The target is a bacterial protein-glutamate methylesterase, or possibly just one domain of it. The site in question combines a helical surface bearing aromatic and arginine side chains with neighboring loops rich in glycine, methionine and histidine.

Target sequence: MPWPKRGPGRRPPSAMALSRSSTSSRQAGPTGPDLIALGASAGGTDALRLVLSSLPVDCPGVVIVQHMPEHFTRAFAERLDALCAISVREASEGDRVAPGSALIAPGNQHMRIAREGNAYKVVLGSDPPVQRHRPSVDVLFGSCAQVAGARAIGIIMTGMGHDGARGLLSMRQAGAHTLAQDEASSAVFGMPRAAISLEAAEQIVPLERLAETALRLVRSARTVV

Starting binder sequence: MSIEEIVKEFKKRIKEILEENGDEEMNLEEAWELYDVFAFIIKDQYDEEIDAAKDPKEKKELKKQKKVLKRLLKKMEEILKEAFEKIEQ

Here is the predicted structure of the unmutated complex.
Amino acid sequence: MPWPKRGPGRRPPSAMALSRSSTSSRQAGPTGPDLIALGASAGGTDALRLVLSSLPVDCPGVVIVQHMPEHFTRAFAERLDALCAISVREASEGDRVAPGSALIAPGNQHMRIAREGNAYKVVLGSDPPVQRHRPSVDVLFGSCAQVAGARAIGIIMTGMGHDGARGLLSMRQAGAHTLAQDEASSAVFGMPRAAISLEAAEQIVPLERLAETALRLVRSARTVV
Amino acid sequence: MSIEEIVKEFKKRIKEILEENGDEEMNLEEAWELYDVFAFIIKDQYDEEIDAAKDPKEKKELKKQKKVLKRLLKKMEEILKEAFEKIEQ
């Protein structure tokens, strides 16, 4: 995180993230990843705290599915918001996926993204549960594969079951960078093991390095000619 | 309500979910998801109260209570892990 930044002080630095493709170490080339998608279940609340609290205000927009009881997502997002430099909110229909912000899928709705100009917006749906989950990580990751392709980074984290494994594979096949939390740092090595078994993950990364690894992928692409 | 009472009521709720009729793996997943978010929120509540406390004696007591809470929560996680291992066998 190169920081602190000179800014107007009153606004999030989302415009700064878009303009920073021209920073002093910059070059002509692909814009690189502009979206981070996270999926987690059992053990995910502490894991997400660690990842999100490590992200700088100029990070790409973040979209999240965390399996949890329906009425807890707002409270969870609010507590994370207080602990992080980036903003963290429960997603609403049509929310812009902005740099320096994270959107957590609300309980009992699937979350997808759609392109809106050069940005992404949230699309919420009430279609049936997937693998007994709504929101489903597979639904989010599948949407990211289709809409963002190579501009996405997908990360599957600690959790029971296998939701997200096939969606992460779809992301990898669409050219996204894909990461799985390693066994040693997973509270429950279910979802990441399933993704690894499908060869969906390009890298297997300990929890404490997930944020750093994702940011390196963003920054490396921005510096390459 | 004391920390022990709060955790005891929460443990009771977890056991009720685990003992529901139907799919044992589905019950475990539901119980673990509830455990995960509850454990996060209550630990964070203690951190907030510790940071806000101005009296050093109160702050020390809150930190002691959080230690007890974390120990009790760890025992609950062990229950969930044992159940998970049993299903995987």

The structures and effects described here all came from prediction, and no binding was measured. The binder, an 89-residue helical miniprotein, met the target mostly through its second helix. Each step mutated the binder and compared it with the baseline, the best design up to that point.

Step 1 changed glutamate 33 to tryptophan in helix 2 and leucine 80 to valine in helix 3, and predicted binding was reduced. Glu33 had rested against target His67, and the larger ring also reached Met68 and Pro69. Position 80 had no lasting target contact either way. However, the binder shifted, losing its Lys43 salt bridge to target Asp46 and a backbone hydrogen bond from Asp36 to target Thr45. The ring's bulk may have displaced it, though the two mutations were not separated.

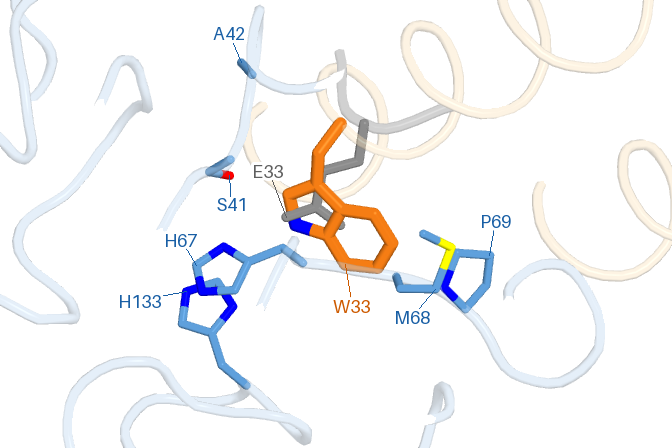
Glutamate 33 to tryptophan near target His67, Met68 and Pro69, with the old side chain gray, the new one orange and target residues blue. Throughout, dashed lines are the polar contacts of just the one model drawn; the description keeps to bonds found in a majority of the models.

Step 2 paired phenylalanine 40 to tyrosine in helix 2 with glutamate 88 to lysine in helix 3. It scored below the baseline. Phe40 had packed against target Thr45, Arg49, Phe76 and Leu80, and tyrosine traded Leu80 for Arg79. A hydroxyl may sit poorly in this partly greasy patch, but the charge reversal at 88 could also have mattered, even without a persistent contact.

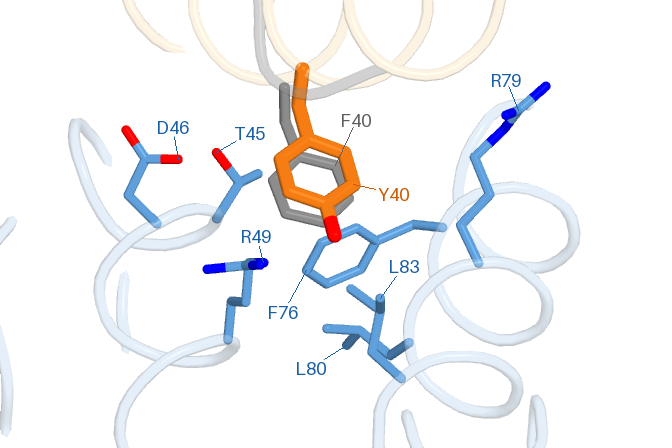
Phenylalanine 40 to tyrosine among target Thr45, Arg49, Phe76, Arg79 and Leu80.

In step 3, leucine 28 to histidine in helix 2 was computed to be unfavorable. Both side chains touched target Met160, but a polar ring is probably a poorer partner for methionine than leucine is. The binder's Lys43 also lost its salt bridge.

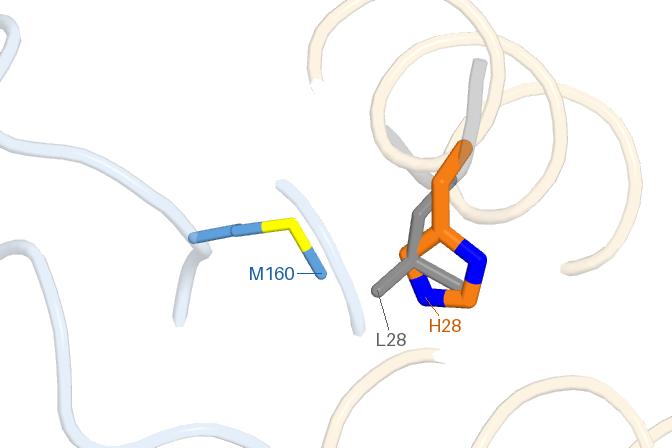
Leucine 28 to histidine beside target Met160.

Step 4, aspartate 36 to leucine in the middle of helix 2, was expected to reduce affinity sharply. The aspartate had hydrogen bonded to the backbone of target Gly43, Gly44 and Thr45, where a loop runs into the start of a helix. Such turns expose NH groups that suit a carboxylate, and a leucine side chain cannot satisfy them. Leucine touched only target Ala42, and the binder moved, giving up contacts with target His133 and Val188.

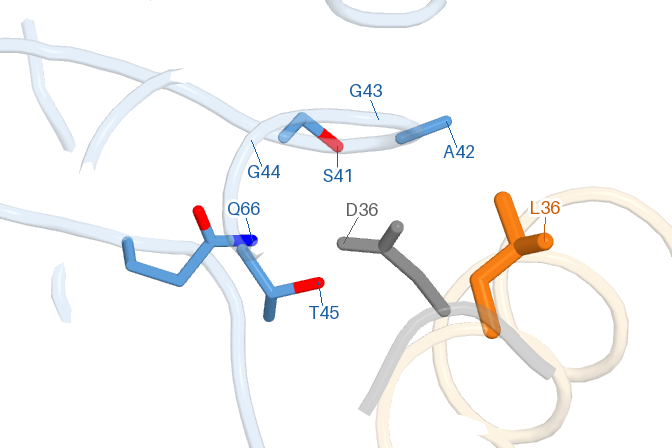
Aspartate 36 to leucine at the target segment from Ser41 to Thr45.

Step 5 took aspartate 47 to tyrosine in helix 2, and predicted affinity was lower. Old and new side chains only grazed target Arg49, so the contacts offer no clear explanation. Removing a negative charge near an arginine is one possibility.

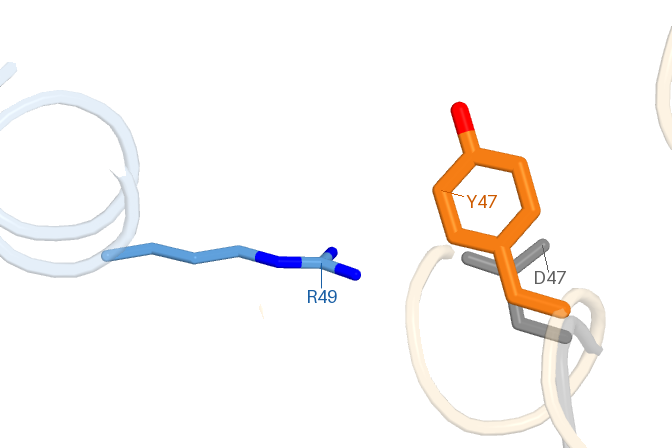
Aspartate 47 to tyrosine near target Arg49.

With methionine 26 to leucine, early in helix 2, step 6 scored below the baseline. Both residues leaned on target Arg132, and flexible methionine may follow that long side chain better. Farther away, the binder's Glu48 lost its salt bridge to target Arg79.

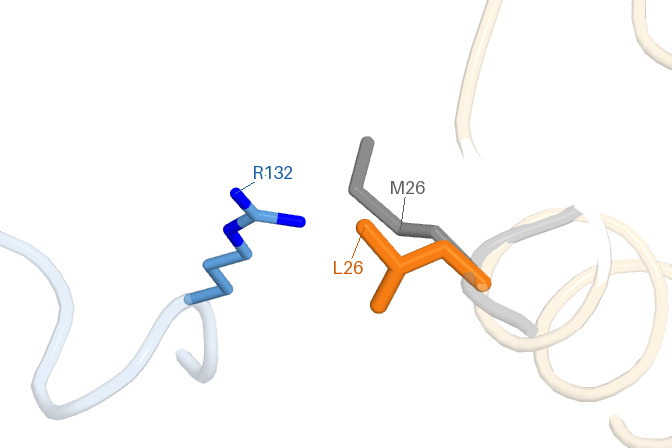
Methionine 26 to leucine against target Arg132.

Step 7 changed isoleucine 41 to phenylalanine in helix 2, which was expected to enhance affinity. Isoleucine had touched target Phe72 and Arg79, whereas the ring lay against Ala75, Phe76 and Arg79. A flat aromatic face plausibly fits well between another ring and an arginine. The binder's Phe40 and Glu48 also gained packing on that arginine, although its Leu34 left target Pro69 and Phe72. This design became the baseline.

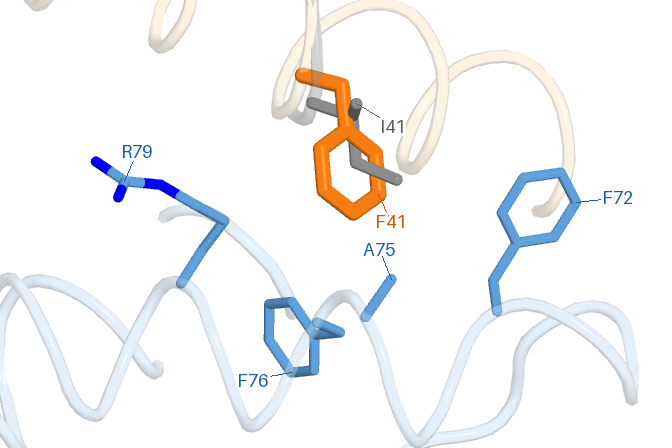
Isoleucine 41 to phenylalanine among target Phe72, Ala75, Phe76 and Arg79.

After glutamate 25 to arginine in step 8, predicted binding was essentially unchanged. At this end of helix 2, glutamate had packed on target Met160 and arginine merely brushed it. The binder's Glu29 also lost its hydrogen bond to target His133, suggesting that neither contact was decisive. The baseline stayed.

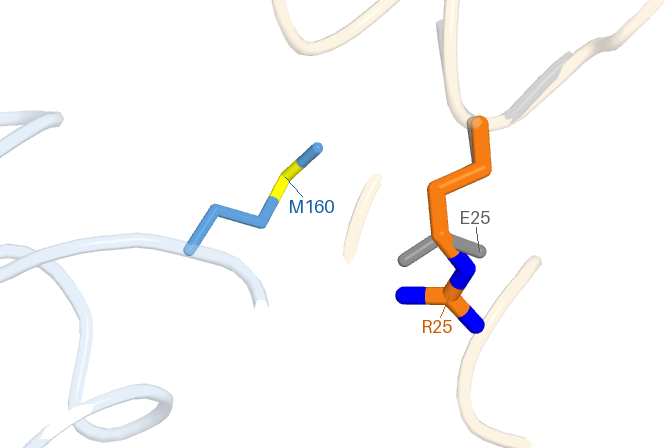
Glutamate 25 to arginine near target Met160.

Step 9, valine 37 to isoleucine in helix 2, scored about level with the baseline and was not kept. Both side chains packed on target Met68 and Phe72, with isoleucine exchanging Pro69 for Phe76. This hydrophobic patch seemed to accept either branched residue.

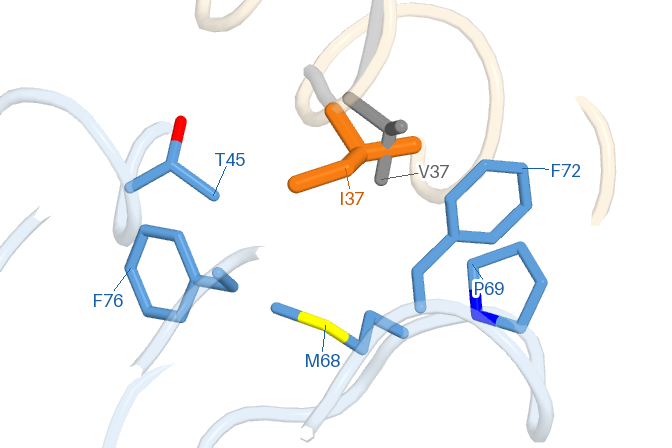
Valine 37 to isoleucine beside target Met68, Pro69, Phe72 and Phe76.

Lysine 81 to valine in helix 3, step 10, was computed to be roughly neutral. Lysine had touched target Ala187 and the shorter valine did not, so that contact probably contributed little. Lys81 was retained.

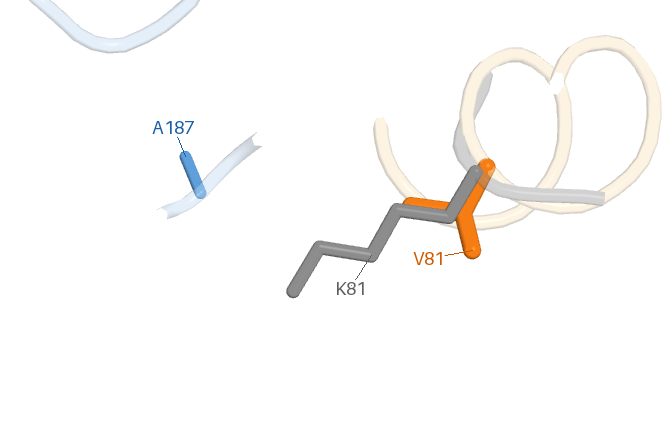
Lysine 81 to valine near target Ala187.

Step 11 combined tryptophan 32 to asparagine in helix 2 with phenylalanine 84 to threonine in helix 3, and predicted affinity was much lower. Both rings had covered target Val188. Their small polar replacements kept contact with target Ala42 and Met160, respectively, but neither reached the valine. Uncovering this hydrophobic surface is a likely cause, though the loss cannot be divided between the mutations.

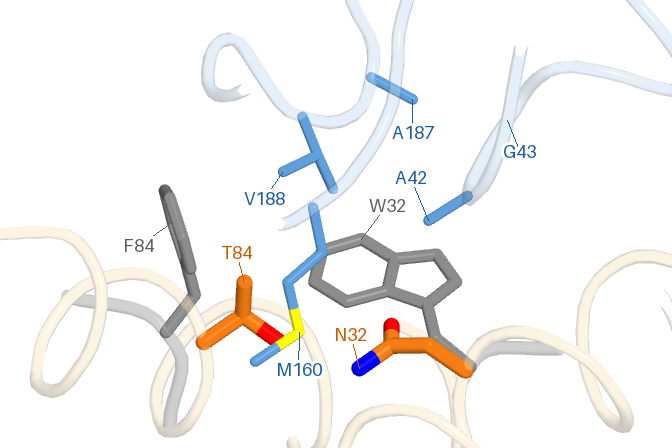
Tryptophan 32 to asparagine and phenylalanine 84 to threonine around target Ala42, Met160 and Val188.

Step 12 changed glutamate 48 to glutamine in helix 2 and phenylalanine 84 to leucine in helix 3, and predicted binding was improved. Glutamine still packed on target Arg79 but gave up the salt bridge, while leucine kept target Met160 and lost Val188. The contacts do not account for the gain, and neither mutation can be credited alone. Both were carried into the new baseline.

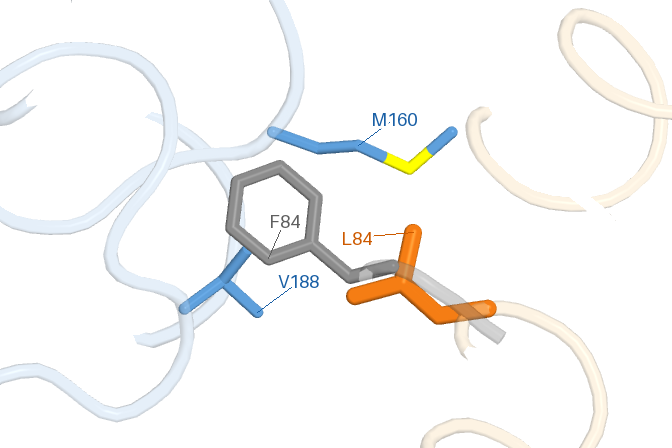
Phenylalanine 84 to leucine beside target Met160 and Val188.

In step 13, aspartate 44 to valine in helix 2 was computed to be unfavorable. Valine still touched target Arg79 but could not replace the aspartate's salt bridge, and the binder's Gln48 lost contact with that arginine too. With position 48 now neutral, Asp44 may have been an especially useful charge partner.

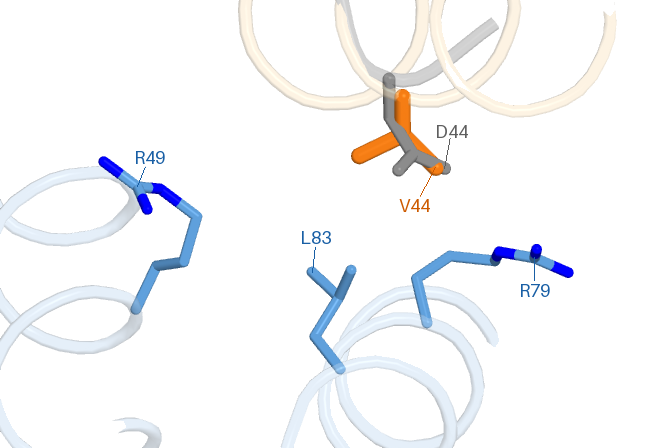
Aspartate 44 to valine near target Arg49, Arg79 and Leu83.

Step 14 made two mutations in helix 2, tryptophan 32 to threonine and phenylalanine 38 to isoleucine. It scored far below the baseline. Threonine kept target Ala42 but lost Val188, while position 38, previously without a stable contact, picked up target Phe72. The binder's Glu88 also lost a salt bridge to target Arg193. The resemblance to step 11 points toward the missing tryptophan, although it was never replaced alone.

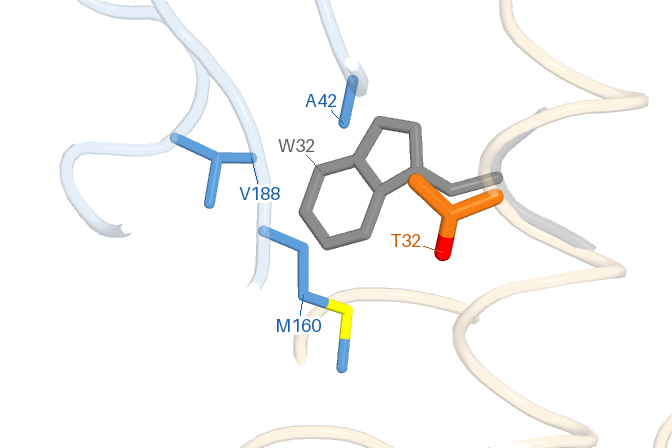
Tryptophan 32 to threonine near target Ala42, Met160 and Val188.

Step 15, arginine 13 to leucine in helix 1 plus glutamine 45 to serine in helix 2, left predicted affinity about the same. Gln45 had hydrogen bonded to target Arg79 in the starting design, but in this baseline neither position engaged the target consistently, and nor did the replacements. The pair was not adopted.

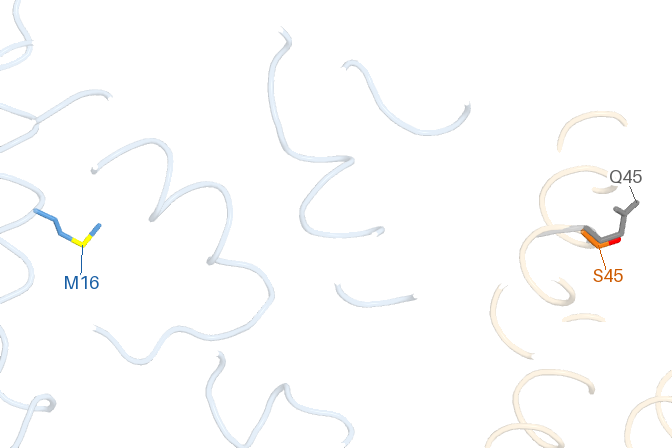
Glutamine 45 to serine, shown with target Met16.

Step 16 changed glutamate 29 to tryptophan in helix 2 and glutamate 77 to glycine in helix 3, and was expected to reduce affinity. Tryptophan kept the packing on target His133 and Met160 without the hydrogen bond to the histidine, and the binder's Glu25 and Leu28 came off Met160. Glycine lost only a faint touch on target Ala187. Since that hydrogen bond disappeared harmlessly in step 8, crowding by the ring or weakening of the helix by glycine seems more likely.

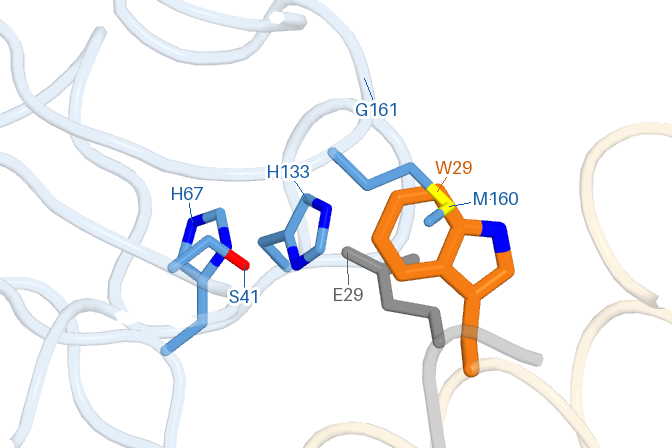
Glutamate 29 to tryptophan near target His133 and Met160.

The best design overall came from step 12 and carried isoleucine 41 to phenylalanine, glutamate 48 to glutamine and phenylalanine 84 to leucine. It scored above the starting design, with a confidently predicted interface.

Final binder sequence: MSIEEIVKEFKKRIKEILEENGDEEMNLEEAWELYDVFAFFIKDQYDQEIDAAKDPKEKKELKKQKKVLKRLLKKMEEILKEALEKIEQ

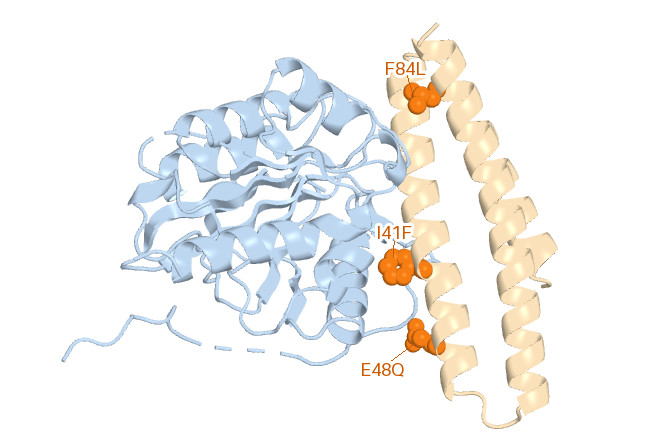
The final complex, with the target pale blue, the binder pale orange and the mutated side chains as orange spheres.

For this target, the predictions favor a binder helix anchored by Asp36, whose carboxylate meets the target backbone around Gly43. On one side of that anchor, they favor phenylalanines at 40 and 41 against target Phe76 and Arg79, valine or isoleucine at 37, and Asp44 paired with the same arginine. On the other side, they favor Met26 on target Arg132, Leu28 on target Met160 and, probably, a large ring at 32 over target Val188. Gln48 and Leu84 are supported only as a pair, while binder positions 13, 25, 45 and 81 tolerated the changes tried.

The predictions argue against hydrophobic replacements for the binder's aspartates at 36, 44 and 47, and against histidine at 28. Less certainly, since these came with second mutations, they disfavor small polar residues at 32, tyrosine at 40 and tryptophan at 29 or 33.